# Designing a minibinder against a fungal α-hydrolase-like protein

The target is an adenine nucleotide alpha hydrolases-like protein from *Rhizoclosmatium globosum*, possibly a single domain of it.

Target sequence: MPEQNAIPTVTATDTEPRRTIAIAIDSSKYSAHAFQFALDNYLKPTDYVALINVQQYQSTVHKARSPPADTATPMEESYDILEKYSKILKAKHYECKEVFIHPNEISVKESVVRAVATLKADALIIGSRGEAASRSALGSVSDYCAHYCQCPVLIARPNEEDSEAGLTAA

Starting 72-residue minibinder: GAERAIEAIEKRSKYAGRYLRQALELLKDNSDEEDYEWILDQARGNLKKYVPISEEALKAILEALEEEAEAQ

Co-folded model of the target and the binder:
């Protein structure tokens, strides 16, 4: 009856170098699928997971320049999304952190590439779009990351059954 | 120092404070001047957008982050 939860006593990193795995997260079904794919098929128990969200845009330049005290700001929305996924990882005993990226004056795709490089991530996991990009530049983002990231990039695509059903595994 | 400046921002917005801690960690982990400029520009834009702050206080906060990172 020893407390099995007490210890990764082994300091599990002694035999394998600890990786930093970046996962790009937004509110889309594509990133939810990519997250689940990583969790089921890619992550090792010793990995450190950096959940990256680039501020998504309901409050693009013209519409949301007002700083509303009584509505969620884009920053708050980004952290709420990240918290959803970090809770899942923590429940499965992964070490992780939430990384908010404000795109500022560069594009979302450039922001992701810069964030991955600055984090020194050993790999990036990102969702793809199943069809032409009709919502934000998610397809454009994955394509850009594949061309410009300095680390391996895994683009998780839903299979035809997932896309055909229109269901998301949230 | 940097920790006290971050704590002051956290009292006004915990998310802005969390972002500044992220910025400090990134500064400590990087020595490339282009990455430094990007990290500081991100922090500047974020603080100006989400925290009512004077330019003088903003400059002081960013300088404190940079000084802390260089001390490491």
């Amino acid at each position: 009856m020893p407390e099995q939860n007490a210890i990764p006593t082994v300091t599990a990193t002694d035999t394998e170098p600890r990786r930093t795995i970046a996962i790009a997260i937004d509110s889309s079904k594509y990133s939810a699928h990519a997250f689940q794919f990583a969790l089921d098929n890619y992550l090792k128990p010793t990995d450190y997971v950096a959940l990256i969200n680039v501020q998504q845009y309901q409050s693009t330049v013209h519409k949301a320049r007002s700083p509303p005290a009584d509505t969620a700001t884009p920053m708050e929305e980004s952290y709420d999304i990240l918290e959803k996924y970090s809770k899942i990882l923590k429940a499965k005993h992964y070490e992780c952190k939430e990384v908010f990226i404000h795109p500022n004056e560069i594009s979302v795709k450039e922001s992701v590439v810069r964030a991955v490089a600055t984090l020194k991530a050993d790999a990036l996991i990102i969702g793809s779009r199943g069809e032409a990009a009709s919502r934000s530049a998610l397809g454009s983002v994955s394509d850009y990351c594949a061309h410009y990231c300095q680390c391996p990039v895994l683009i998780a695509r839903p299979n035809e059954e997932d896309s055909e059903a229109g269901l998301t595994a949230a | 120092g940097a920790e006290r400046a971050i704590e002051a921002i956290e009292k006004r917005s915990k998310y802005a404070g969390r972002y500044l801690r992220q910025a400090l960690e990134l500064l400590k982990d990087n020595s490339d001047e282009e990455d430094y400029e990007w990290i500081l520009d991100q922090a500047r834009g974020n603080l100006k957008k989400y925290v009512p702050i004077s330019e003088e206080a903003l400059k002081a906060i960013l300088e404190a982050l940079e000084e802390e990172a260089e001390a490491q």

The site on the target comprises a strand running from K97 to I101, loop residues including Q55, H102 and N104, and flanking helices that bear M75 and Y79 on one side and R114, A115 and T118 on the other. The binder meets it with helices 2 and 3.

All structures and binding outcomes here are predictions, with no measurements behind them. Each variant is compared with the template, the best design up to that point. Swaps always refer to binder residues.

## The edges of the site

The first swap, Y15V, replaces a helix 2 tyrosine lying against target M75, E76 and Y79. The variant ranks lower, and no reliable binding pose emerges. Valine's branched side chain may fit this spot poorly, but there are no contacts to confirm it.

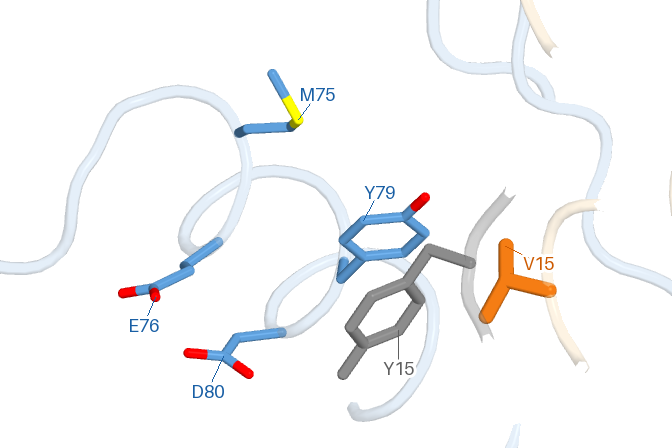
Y15V beside target M75, E76 and Y79, with the old side chain gray, the new one orange and target residues blue, as in every close-up. Throughout, dashed lines are the polar contacts of just the one model drawn; some don't hold up in repeat predictions, and the text doesn't count them.

D35E lengthens a helix 3 side chain that forms a salt bridge with target R114. Predicted affinity is essentially unchanged, so the template stays. The glutamate rests on target T118 instead, while binder R18 gains a salt bridge to target E83. The original ion pair appears dispensable, or at least replaceable.

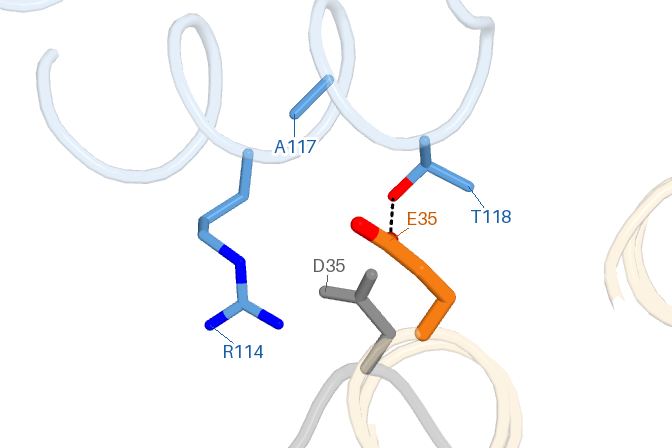
D35E near target R114 and T118.

The next variant combines D35E with N30T, K49H and Y50R. In the template, loop residue N30 hydrogen-bonds to target T118 and K120. On helix 3, K49 leans on target H102, and Y50 bonds to target Q55 while covering M75. The combination is predicted to impair binding, and its pose is uncertain. Since D35E alone is neutral, suspicion falls on the other swaps, though on none in particular.

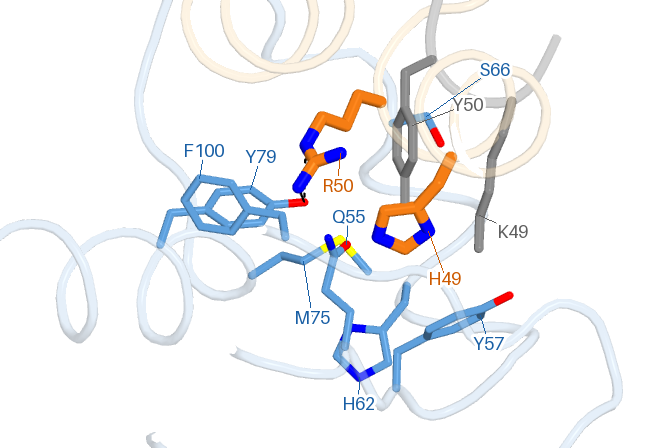
Y50R and K49H with target Q55, M75, Y79 and F100.

## The central strand and its loop

R18Q, D29N, W38Y and Q42R are made together. On helix 2, R18 lies on target Y79 and pairs with E98, and D29 makes a backbone hydrogen bond to target K120. On helix 3, W38 covers target R114, A115 and T118, and Q42 bonds to the backbone of target H102. A large predicted loss follows. No dependable pose is available to show which swap is responsible.

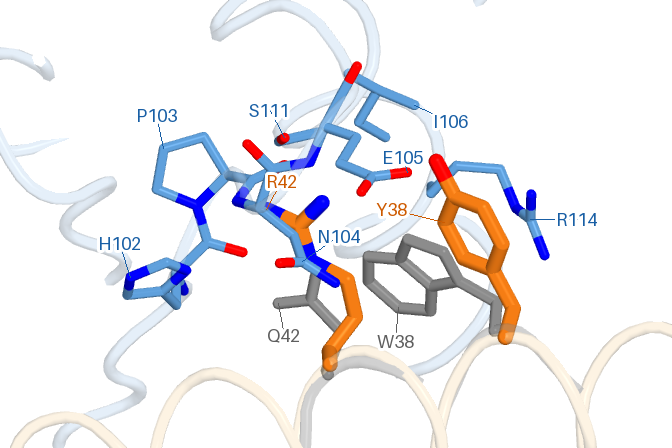
W38Y and Q42R near target H102, N104, I106 and R114, with the variant laid onto the earlier design's pose.

Another variant joins Q42R to Q22K and L26F on helix 2. Q22 sits against target V99 and hydrogen-bonds to the backbone of F100, whereas L26 only grazes target L119. This design ranks far lower and cannot be placed with confidence. One possible reason is that both glutamines bond to the target's main chain, and their amides can donate and accept hydrogen bonds, while lysine and arginine side chains only donate.

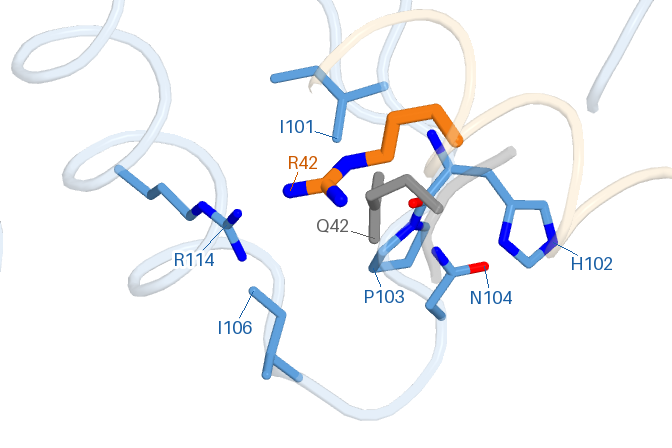
Q42R beside target I101, H102 and N104.

R18K, D29E, W38R and Q42E revisit the residues facing target Y79 and E98, K120, the R114 helix and H102, respectively. Predicted affinity decreases, again without a trustworthy pose. Putting arginine in place of an aromatic ring beside target R114 could cause repulsion, but the swaps cannot be separated.

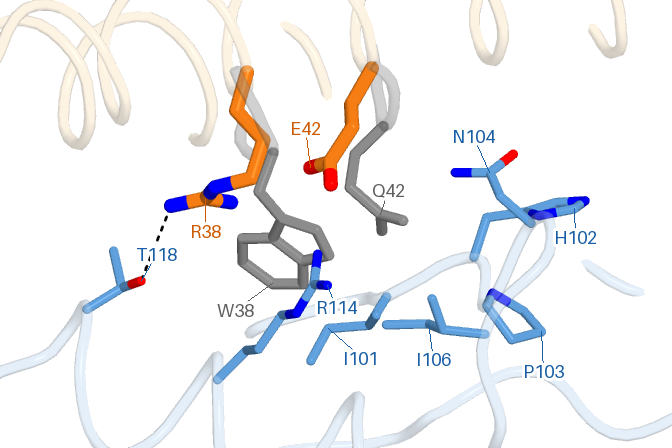
W38R and Q42E near target I101, H102, R114 and T118.

N46A shortens a helix 3 residue that touches target M75. The variant is predicted to bind far better and becomes the template. The alanine rests against target H102. Binder Q42 now packs on target I101, binder Y50 reaches target P74, and binder R18 pairs with target E83. A small, helix-favoring side chain probably lets the helix settle against the target without burying a polar amide.

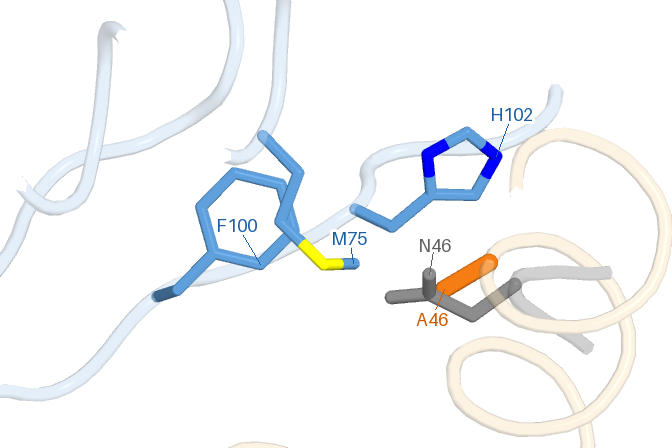
N46A among target M75, F100 and H102.

## The hydrophobic patches

The next swaps are R18F, Y19L, D41S and A46L. Here R18 lies on target Y79 and pairs with E83 and E98, while its neighbor Y19 covers target M75 and F100. On helix 3, D41 makes a backbone hydrogen bond to target N104, and A46 meets target H102. Predicted affinity falls steeply.

F18, L19 and L46 all touch target F100, but the salt bridges at position 18 disappear, S41 holds no steady contact, and binder Q42 leaves target I101. Leucine may be too bulky at position 46, although it is not tested alone.

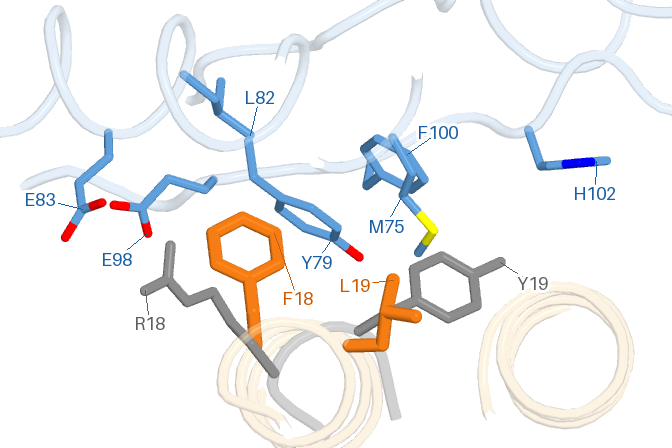
R18F and Y19L with target M75, Y79, E83, E98 and F100.

D35S, W38F and K49S each shrink a helix 3 side chain. In the template, D35 merely brushes target T118, W38 spans target I101, R114, A115 and T118, and K49 lies against target H102. The result is a large predicted gain, and all three swaps are carried forward.

F38 keeps the tryptophan's partners except T118, S35 still brushes that threonine, and S49 hydrogen-bonds to target H102. Binder Y19 also acquires a hydrogen bond to target Q55 and packing against I101. The smaller side chains may allow a closer fit, but the credit belongs to the set.

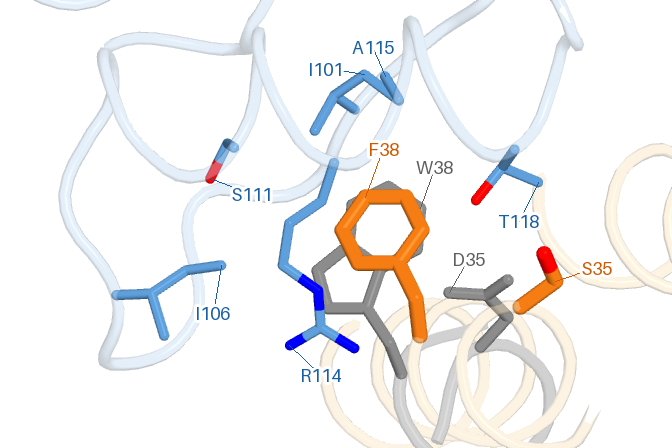
W38F and D35S near target I101, R114, A115 and T118.

Y15P, R18V, E33P and K48R come next. Y15 now lies on target M75 and Y79, and R18 touches target Y79 and F100 while pairing with E98. E33 and K48, on helix 3, have no lasting contact with the target. This variant ranks higher and becomes the template.

P15 retains target M75, and V18 gives up the salt bridge to nestle among target M75, Y79 and F100, a nonpolar patch that should suit it. Binder F38 shifts from target I101 to I106. P33 and R48 still make no steady contact, so any contribution from them is probably indirect. The success of a design with proline at position 15 also suggests that the earlier Y15V loss involves more than removing a ring.

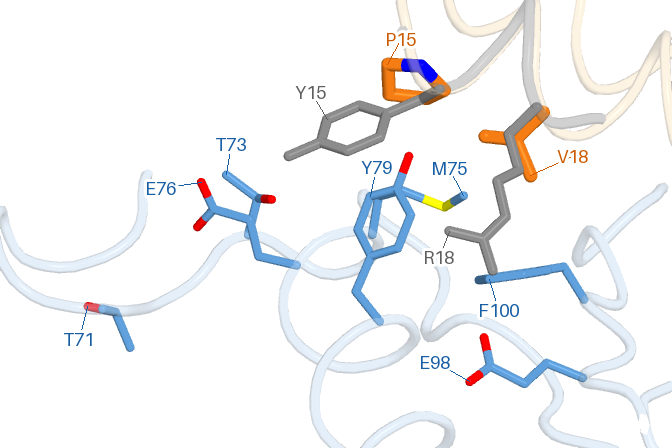
R18V and Y15P beside target M75, Y79, E98 and F100.

## Around target F100 and H102

Y19L is now made alone. The tyrosine hydrogen-bonds to target Q55 and packs against M75, F100, I101 and H102. The swap is predicted to impair binding. Leucine keeps only M75 and F100, and binder A46 loses touch with target H102. Hydrophobicity alone seems insufficient, since leucine lacks both the ring's reach and its hydroxyl.

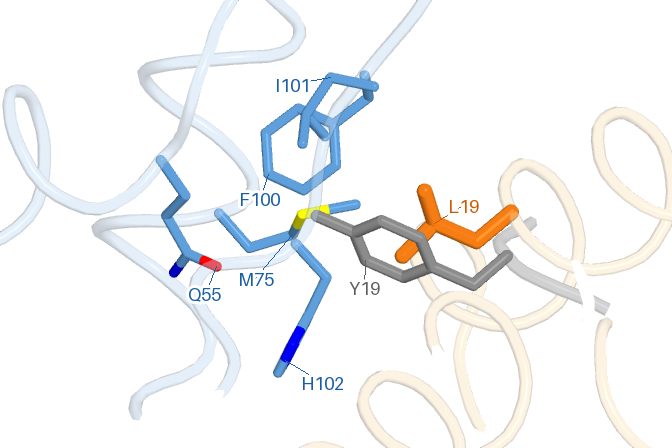
Y19L with target Q55, M75, F100, I101 and H102.

P15Y, L26M and Q42M are tried together. P15 touches target M75, L26 skims target K97, T118 and L119, and Q42 packs on target I101 and H102 while bonding to the H102 backbone. The variant ranks about level with the template, which is retained.

Y15 adds contact with target Y79 and a hydrogen bond to E76, and M26 stays peripheral. M42 preserves the packing without the hydrogen bond. That bond therefore seems replaceable, although gains elsewhere may mask its loss.

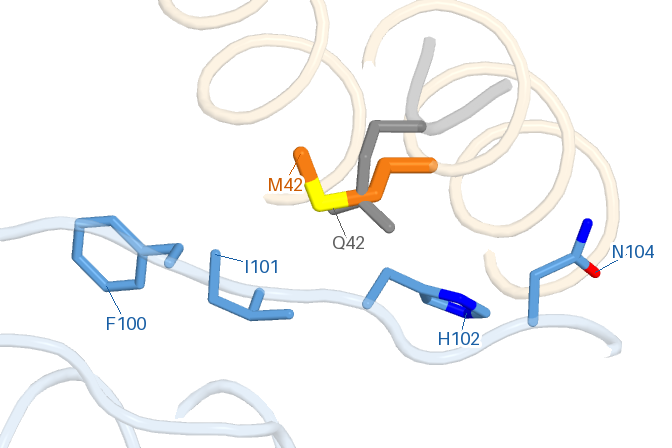
Q42M against target I101 and H102.

Y19R alters the tyrosine that links target Q55 with the surface from M75 to H102. The variant is predicted to bind much worse. Arginine still bonds to target Q55, but packs only on F100, and binder V18 and A46 lose target M75 and H102, respectively. The hydrogen bond evidently does not suffice, and a charged group is probably ill suited to this largely nonpolar space.

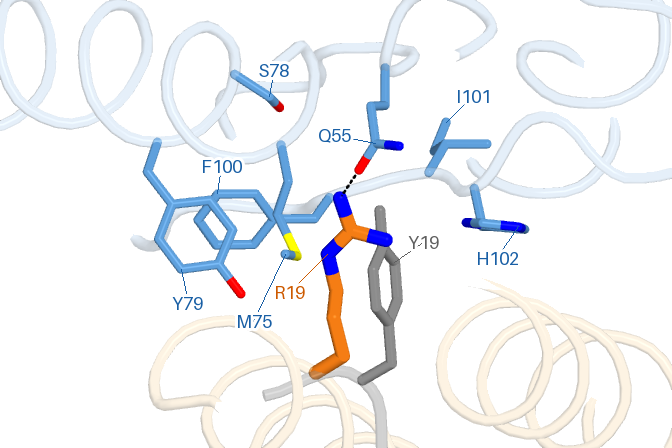
Y19R near target Q55, M75, F100 and H102.

Y19W, L26F, F38L and G45E change that central tyrosine, the peripheral leucine, the phenylalanine on target I106, R114 and A115, and a helix 3 glycine whose backbone bonds to target H102. This design ranks far lower and yields no reliable pose. Crowding at position 19 or 45 is plausible, as is poorer packing at 38, but none is isolated.

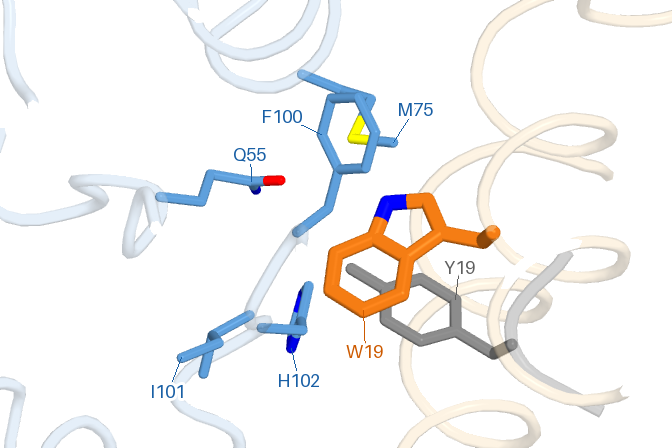
Y19W among target Q55, M75, F100, I101 and H102.

P15Y, Q42E and S49E replace the proline on target M75, the glutamine on target I101 and H102, and the serine bonded to target H102. Predicted affinity decreases. Y15 adds target Y79, and the glutamates keep their predecessors' contacts while adding hydrogen bonds, E42 to target N104 and E49 to target Q55. However, binder E34 and E37 lose their links to target R114, and binder F38 moves from target I106 to I101. The cost of partly burying carboxylates may outweigh the new bonds.

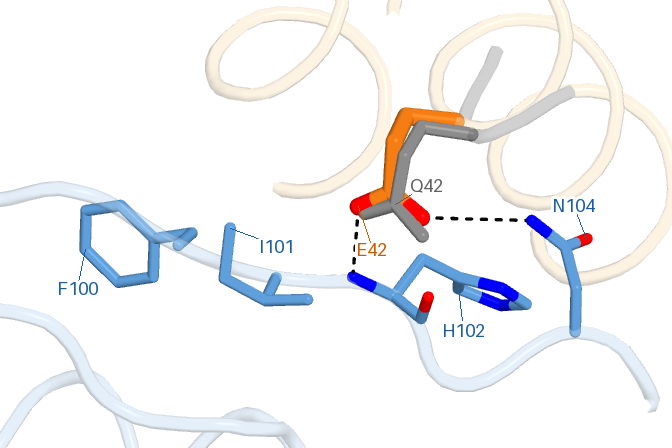
Q42E beside target I101, H102 and N104.

## The assembled interface

The best design carries N46A, then D35S, W38F and K49S, and then Y15P, R18V, E33P and K48R. It is predicted to bind far better than the starting design, with a confidently modelled interface.

Final sequence: GAERAIEAIEKRSKPAGVYLRQALELLKDNSDPESYEFILDQARGALRSYVPISEEALKAILEALEEEAEAQ

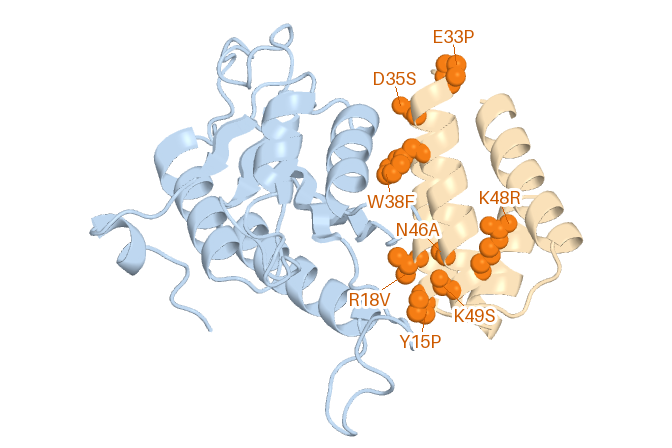
The final complex, with the target pale blue, the binder pale orange and side chains that differ from the start as orange spheres.

The predictions favor a close, mostly uncharged fit around target M75, F100, I101 and H102. The clearest preferences are tyrosine at binder position 19, which both packs and hydrogen-bonds, and a small residue such as alanine at 46. With less individual support, they favor a compact nonpolar residue at 18, phenylalanine at 38 against the target's R114 helix, and serines at 35 and 49. Binder Q22, Q42 and G45 hydrogen-bond along target F100 and H102, and binder Y50 bonds to target Q55.

The same predictions argue against leucine or arginine at binder position 19 and, in the starting design, valine at 15. Charge at 22 or 42, phenylalanine at 26 and added bulk at 45 or 46 also merit caution, though they appear only in combined variants.